# Fitting a nanobody to a VapC family toxin

A surface that mixes charged side chains, exposed backbone and small hydrophobic patches poses a chemical problem: a binder must cover the nonpolar parts while compensating the polar groups for the water they lose. Here that surface belonged to a bacterial VapC family toxin from a type II toxin-antitoxin system, and the binder was a nanobody. All structures and effects on binding were computed, and none was tested experimentally.

Target sequence: MTSIVVDASVIVKWLFPHGGNEANTDKALRLFTEIEAERHAVRQPPHWLAEAAAVAVRIDPSTAREKIAAFFDLQFATLASVEVYSAACALSSELGHHLFDTLYHAVALADDCVLVTADERYYQKAKRFGAIVLLADFDTSQ

Starting nanobody: QVQLQESGGGLVQAGGSLRLSCAASGSISSNDGMGWYRQAPGKQREFVAISPAGTLDYAGSVKGRFTISRDNAKNTVYLQMNSLEPEDTAVYYCNVYRRLRDYWGQGTQVTVSA

Predicted complex (target, then binder):
Amino acid sequence: MTSIVVDASVIVKWLFPHGGNEANTDKALRLFTEIEAERHAVRQPPHWLAEAAAVAVRIDPSTAREKIAAFFDLQFATLASVEVYSAACALSSELGHHLFDTLYHAVALADDCVLVTADERYYQKAKRFGAIVLLADFDTSQ
Amino acid sequence: QVQLQESGGGLVQAGGSLRLSCAASGSISSNDGMGWYRQAPGKQREFVAISPAGTLDYAGSVKGRFTISRDNAKNTVYLQMNSLEPEDTAVYYCNVYRRLRDYWGQGTQVTVSA
């Protein structure tokens, strides 16, 4: 069982599975099923649920509260440490990328787990640092 | 602290094969980025292949010809190079990124003759 981090690019597919790329959405939903079956431990930066809430409210406020309550019930572990924030700052500075996005990768780096992302632009910028895989390439059979 | 030692370079005819090895001292997680870069004379170092977290990713110019693999028990990454072309001539460098630091080997020369 691999510990994973999922960023907003995957979380948005869980929130609104009928909007966008069907192949990536199918993989995101399969990953969610694997997480519910406890085949992956999930670790997140503390702001993850606030970010999910912001997306949910922006896209469909009438269902946002219900969706966020369901995500809260998943009880994902959160990590906040000087190592996480230091890595997030370094990634943000080196890549010229928004800190709230690099926090997800920083959790993966600090806690020796893997960020699963659907953000191809970030992946191409950050892949050499390790601890990152594209959702399209993530193998759930492990 | 990580130290890297490449081996397996040499002279080979076009169409031939070589296998590069890179042994790392110290503990390397399967989630650390390990990979290969190369530098031809007068050119910038360029990406060849990487295993960012157990998956595999390749530069377009080598996809289908080169295969990266890892043996985590031995802290070793390999690059199998098939169907070599003169344009593959370069010094090949092993790279590990761990705990916000880059580690590089000294490089191994690969020369592909026509």
């Amino acid at each position: 069982m691999t510990s994973i981090v999922v960023d907003a690019s995957v979380i948005v597919k869980w929130l609104f599975p009928h909007g966008g790329n069907e192949a990536n959405t199918d993989k995101a939903l399969r990953l969610f099923t694997e997480i519910e079956a406890e085949r992956h431990a999930v670790r997140q930066p503390p702001h993850w649920l606030a970010e999910a809430a912001a997306v949910a409210v922006r896209i469909d406020p009438s269902t946002a509260r219900e969706k966020i309550a369901a995500f809260f019930d998943l009880q994902f572990a959160t990590l906040a440490s000087v190592e996480v924030y230091s890595a997030a700052c370094a990634l943000s500075s080196e890549l010229g990328h928004h800190l709230f996005d690099t926090l997800y990768h920083a959790v993966a780096l600090a806690d020796d787990c893997v960020l699963v992302t659907a953000d191809e632009r970030y992946y191409q910028k950050a892949k050499r640092f390790g601890a990152i895989v594209l959702l399209a390439d993530f193998d759930t059979s492990q | 602290q990580v130290q890297l030692q490449e081996s397996g370079g040499g002279l080979v005819q076009a169409g031939g094969s070589l296998r590069l090895s890179c042994a790392a001292s110290g503990s390397i997680s399967s989630n650390d980025g390990m990979g290969w870069y190369r530098q031809a004379p007068g050119k910038q170092r360029e990406f060849v292949a990487i295993s960012p977290a157990g998956t595999l990713d390749y530069a377009g110019s080598v996809k289908g010809r080169f295969t990266i693999s890892r043996d985590n028990a031995k802290n070793t990454v390999y690059l199998q190079m098939n169907s070599l072309e003169p344009e593959d001539t370069a010094v090949y460098y092993c790279n590990v990124y761990r705990r916000l630091r880059d580690y590089w080997g000294q490089g191994t020369q690969v020369t592909v003759s026509a």

Numbering is sequential along each chain, not by an antibody scheme. In the starting model, the nanobody's CDR1 loop met target D112, CDR2 lay against target K127 and A131, and CDR3 reached target A87, R128 and F129. Each variant was made from and compared with the template, the best design up to that point.

## 1. N31L and A53T

With N31L in CDR1 and A53T in CDR2, the nanobody was predicted to bind much more weakly, and the template stayed unchanged. Binder N31 had hydrogen-bonded to target D112, while binder A53 rested against target V114 and A131. The variant could not be placed reliably. Lost polarity or added bulk might have been responsible, but the pair did not separate them.

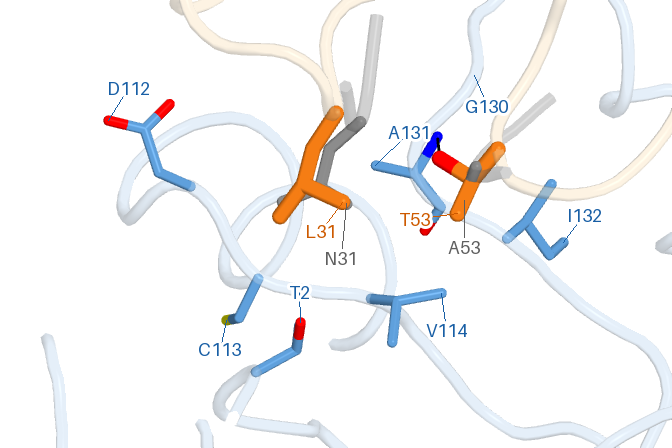
N31L and A53T, with old side chains in gray, new ones in orange, and target residues including D112, V114 and A131 in blue. Only one of the repeated predictions is pictured each time, with dashes for its possible hydrogen bonds; some don't hold up in repeat predictions, and the text doesn't count them.

## 2. P52G

Predicted affinity decreased sharply with P52G in CDR2, which was discarded. The proline had lain against target K127 and made a backbone hydrogen bond with target A131. No dependable binding mode emerged with glycine, which offers less packing surface and may have loosened the loop.

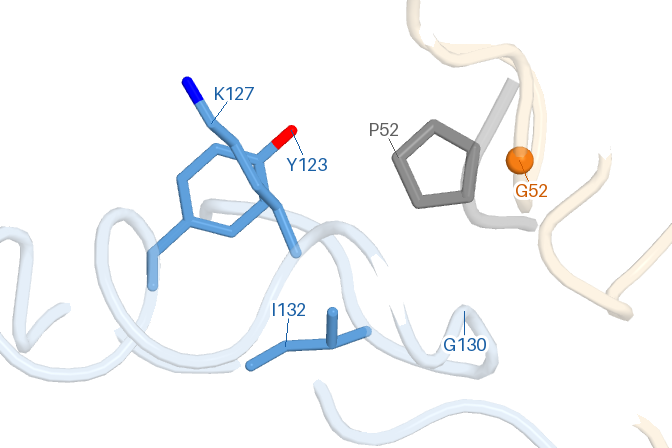
P52G beside target Y123, K127, G130 and I132.

## 3. G54R

G54R in CDR2 was expected to enhance affinity, and it entered the template. Glycine had made no persistent contact, whereas arginine hydrogen-bonded to target T2. Its long polar side chain may have extended the interface enough to offset the lost packing between binder A53 and target A131.

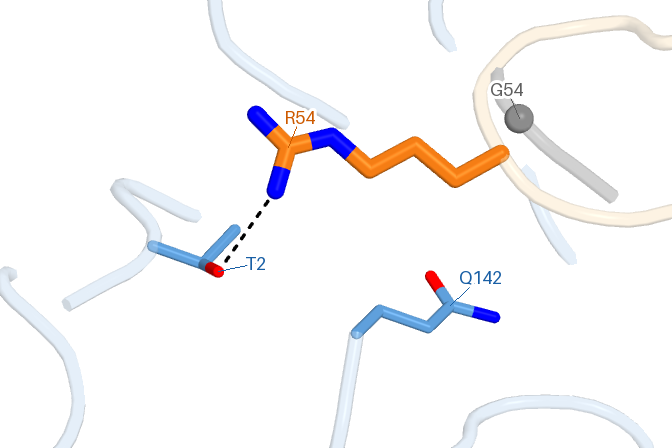
G54R with target T2 and Q142.

## 4. N31I

The CDR1 mutation N31I was expected to reduce affinity greatly and was not kept. Asparagine had hydrogen-bonded to the side chain and backbone of target D112, touched target C113 and paired its backbone with that of target A131. The variant's placement was uncertain. Isoleucine's side chain cannot form hydrogen bonds, so it probably suited this polar spot poorly.

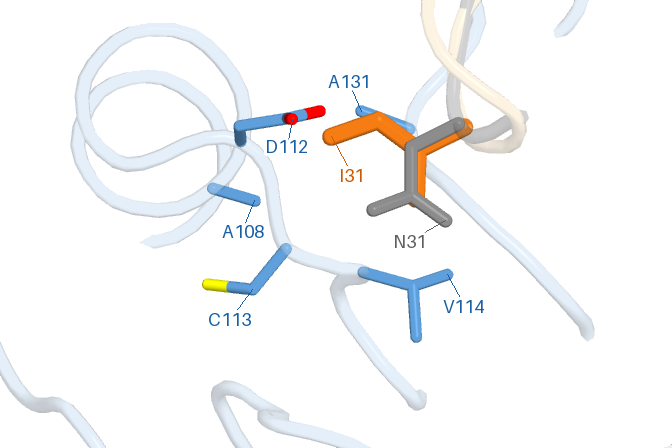
N31I laid onto the earlier design's pose, near target D112, C113 and A131.

## 5. P52I and L100I

Combining P52I in CDR2 with L100I in CDR3 gave a variant predicted to bind far more weakly, so neither was retained. Binder P52 had contacted target K127 and A131, and binder L100 had touched target A87. Branching close to the backbone might have disturbed either loop, but no trustworthy complex was available to suggest which.

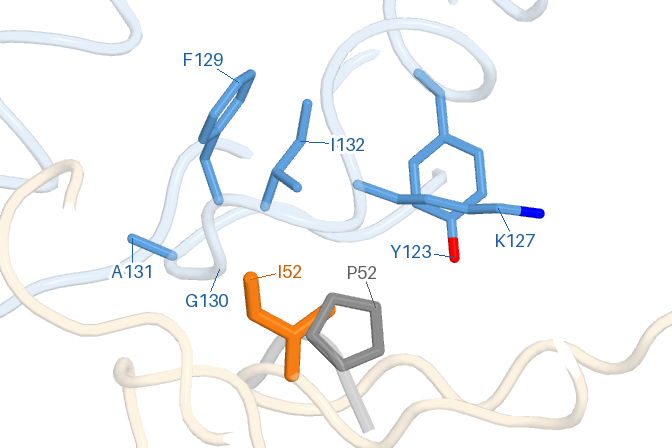
P52I laid onto the earlier design's pose, near target K127, G130 and A131.

## 6. A53G

Predicted affinity decreased with A53G in CDR2, and alanine stayed. Its methyl group had rested on target V114, and the variant lacked a well-defined docking position. Removing that small hydrophobic contact, or freeing the backbone, could explain the decline.

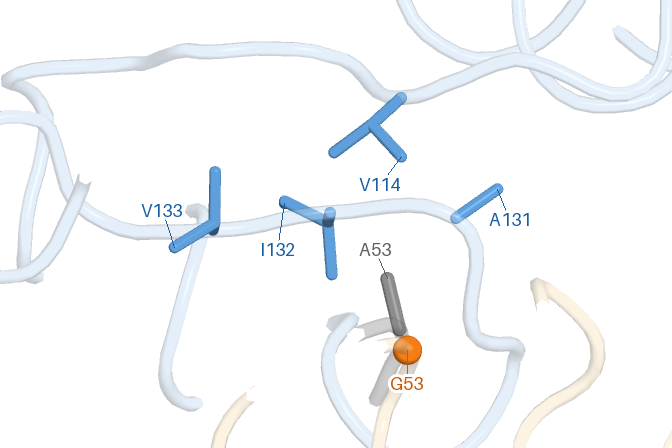
A53G beside target V114, A131, I132 and V133.

## 7. D57H

The variant carrying D57H in CDR2 was predicted to bind much more weakly and was set aside. Aspartate had formed a salt bridge with target K127 and a hydrogen bond with target Y123. The new contacts could not be established, but histidine is bulkier and usually neutral, so lost charge pairing was a likely cause.

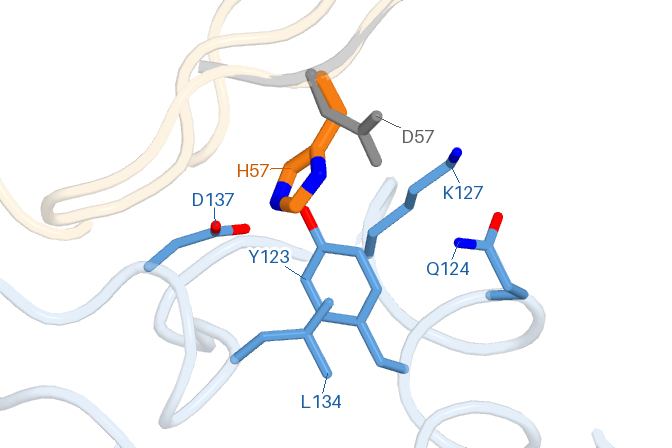
D57H laid onto the earlier design's pose, near target Y123, Q124 and K127.

## 8. Y97I

Predicted affinity increased with Y97I in CDR3, which joined G54R in the template. Like tyrosine, isoleucine packed against target R128 and F129, so the differences lay elsewhere. Binder R98 gained a salt bridge to target D112, and binder R99 a hydrogen bond to the backbone of target L109. Binder S29 and N31 lost their hydrogen bonds to the D112 side chain, with S29 now resting against it instead. The smaller residue may have let CDR3 settle where its arginines could engage.

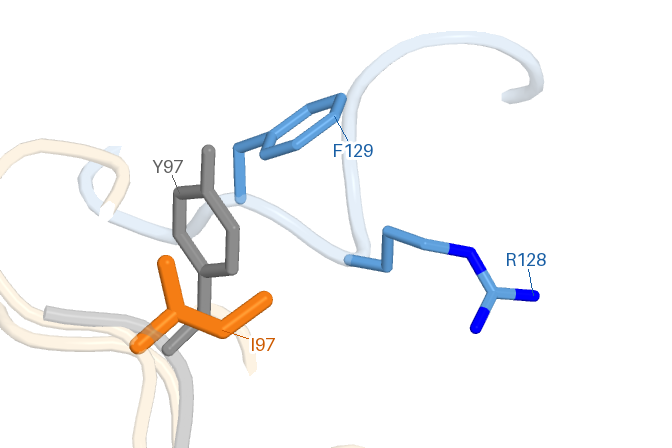
Y97I beside target R128 and F129.

## 9. G33A and L56N

With G33A in CDR1 and L56N in CDR2, the nanobody was predicted to bind more tightly, and both were carried forward. Glycine had only grazed target G130, and alanine brushed target K127 through G130. Binder position 56 had no stable contact before or after, but neighboring T55 gained a hydrogen bond to target Y123 and packing against target D137. A subtle loop adjustment was plausible, though neither mutation could be credited alone.

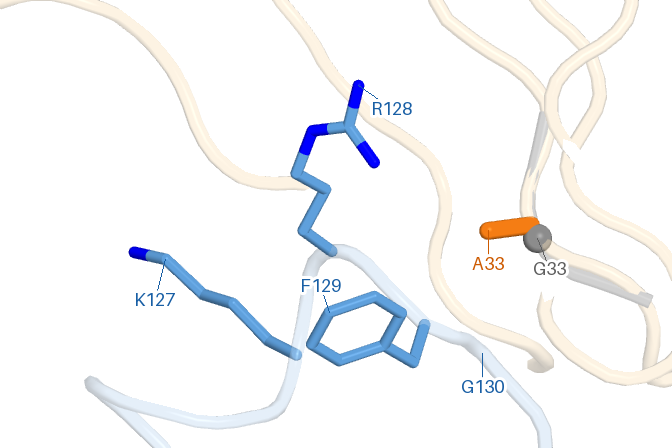
G33A beside target K127, R128, F129 and G130.

## 10. R99F

R99F in CDR3 was expected to reduce affinity and was dropped. Arginine had hydrogen-bonded to the backbone of target L109 and A110 and formed a salt bridge with target D112, whereas phenylalanine merely lay against L109 and A110. Binder R98 also lost its salt bridge, and binder T55 its bond to target Y123. Binder S29 and N31 regained hydrogen bonds to D112, apparently too little compensation.

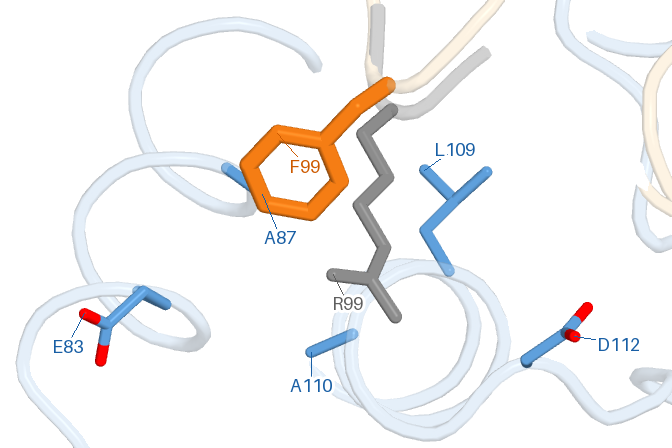
R99F near target L109, A110 and D112.

## 11. T55I and R99N

Predicted affinity decreased steeply when T55I in CDR2 accompanied R99N in CDR3, leaving the template as it was. No convincing bound arrangement emerged. Isoleucine lacked the hydroxyl with which threonine could bond to target Y123, and asparagine lacked the charge and reach that arginine had brought to target D112, L109 and A110. Either loss could have contributed.

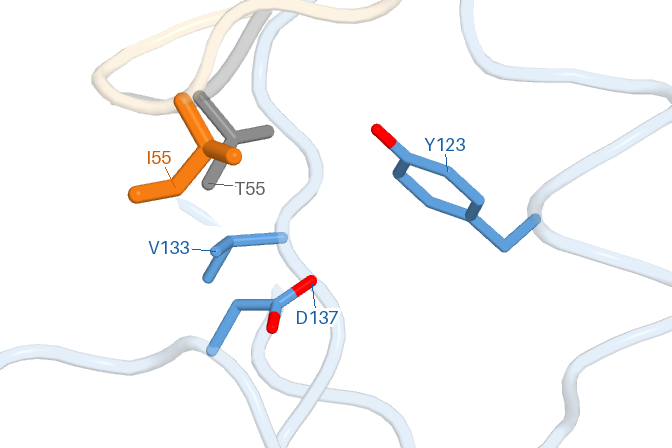
T55I beside target Y123, V133 and D137.

## 12. L100V

After L100V in CDR3, the nanobody was predicted to bind more weakly, so leucine remained. Leucine had covered a hydrophobic patch of target A87, L91, L109 and F129. Valine kept most of this and touched target A90, but lost L109, suggesting that it was too short to fill the patch as well.

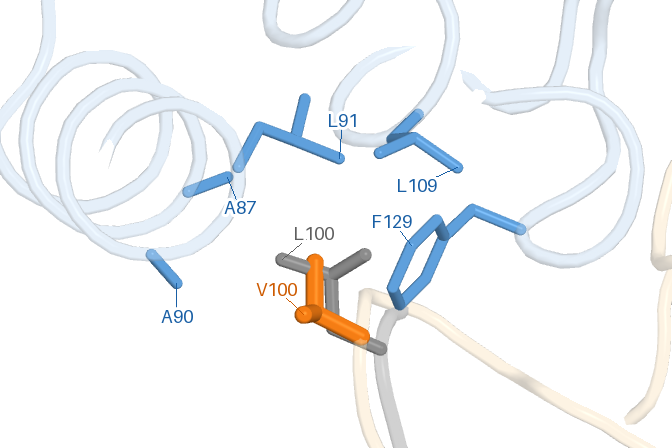
L100V among target A87, A90, L91, L109 and F129.

## 13. N31E and R54M

Together, N31E in CDR1 and R54M in CDR2 were expected to reduce affinity greatly, and both were rejected. Glutamate preserved the backbone pairing with target A131 but lost asparagine's bond to the backbone of target D112, and it may have been repelled by that acidic residue. Binder R54 by now only skimmed target T2, V114 and F138, while methionine packed against target V133 and F138. The effect of each mutation remained unresolved.

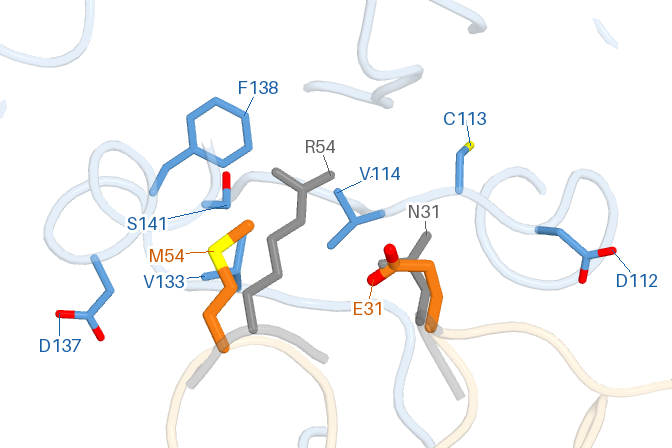
N31E and R54M near target D112, C113, V133 and F138.

## 14. S29Y

Predicted affinity decreased with S29Y in CDR1, and the template kept serine. Both residues rested against target D112, so the contacts did not explain the difference.

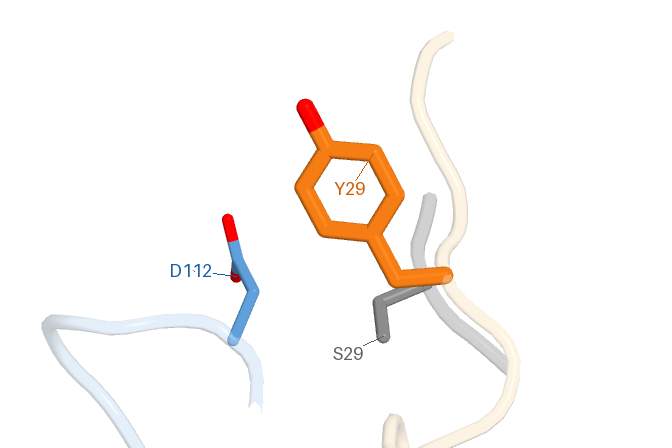
S29Y beside target D112.

## 15. R99I

The CDR3 variant R99I was predicted to bind far more weakly and was not adopted. Its position on the target was unclear. An isoleucine side chain could replace neither arginine's salt bridge to target D112 nor its hydrogen bonds to target L109 and A110, which supported the inference that this position favored a long, positive hydrogen-bond donor.

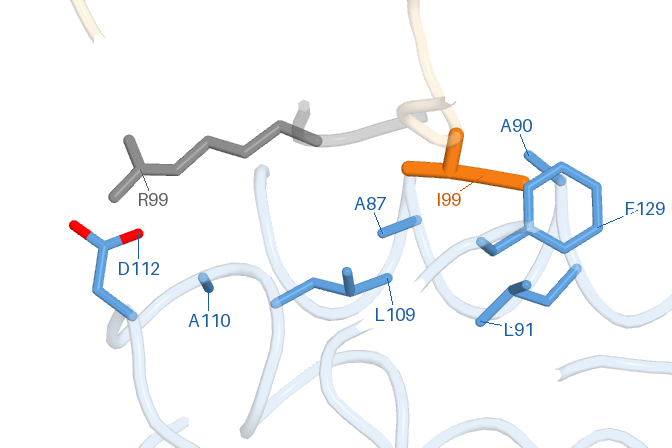
R99I laid onto the earlier design's pose, near target L109, A110 and D112.

## 16. P52V

P52V in CDR2 was expected to reduce affinity, so proline was retained. Valine touched target G130 and I132 in place of proline's packing on target K127 and backbone bond to target A131. Since valine has the same backbone carbonyl, the lost bond suggested that proline's ring helped to position the loop.

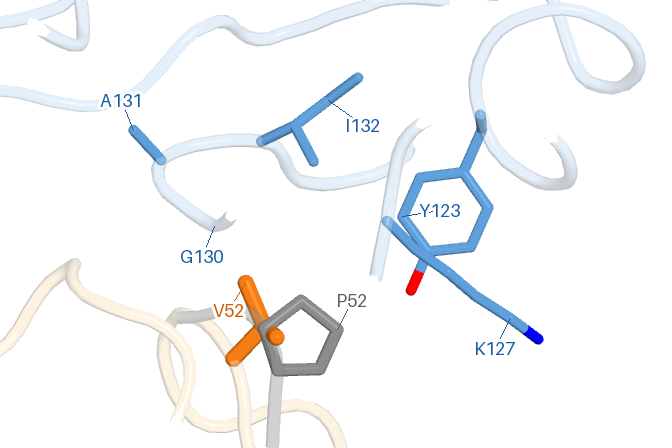
P52V near target K127, G130, A131 and I132.

## 17. A53M

With A53M in CDR2, predicted affinity decreased greatly, and the template stood. Methionine packed against target V114, A131 and I132, which alanine had only brushed. However, binder P52 lost its backbone bond to target A131, binder I97 lost its packing on target R128, and the contacts of binder N31 shifted. The added bulk probably displaced more valuable interactions.

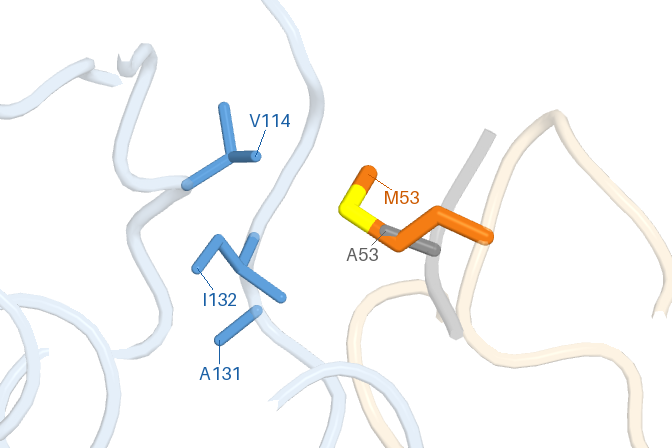
A53M beside target V114, A131 and I132.

## What this target wants from a binder

The best design was variant 9, carrying G33A, G54R, L56N and Y97I. It was predicted to bind much more tightly than the starting nanobody, with moderate confidence in the modeled interface.

Final nanobody: QVQLQESGGGLVQAGGSLRLSCAASGSISSNDAMGWYRQAPGKQREFVAISPARTNDYAGSVKGRFTISRDNAKNTVYLQMNSLEPEDTAVYYCNVIRRLRDYWGQGTQVTVSA

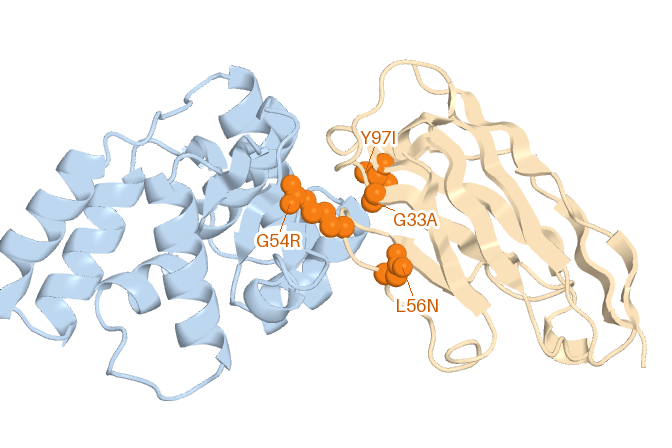
The whole final complex, with the target in pale blue, the binder in pale orange and the side chains that differ from the start as orange spheres.

The predictions favored complementary charges: binder R98 and R99 facing target D112, and binder D57 facing target K127. Binder D102 also paired with target R128, while binder D32 sat near the like charge of target D112, though neither was varied. Exposed target backbone appeared to need well-placed partners, namely a neutral amide at binder position 31, a rigid proline at 52 and an arginine at 99.

For packing, the models preferred leucine to valine at binder position 100, isoleucine to tyrosine at 97, and a small alanine at 53. Arginine fared better than glycine at 54, while A33 and N56 were supported only as a pair, accompanied by a hydrogen bond from binder T55 to target Y123.

The predictions argued against hydrophobic replacements at binder positions 31 and 99, glycine at 52 or 53, loss of the acid at 57, and bulk at 29 or 53. Above all, they disfavored extra local packing that came at the expense of the surrounding salt bridges and backbone hydrogen bonds.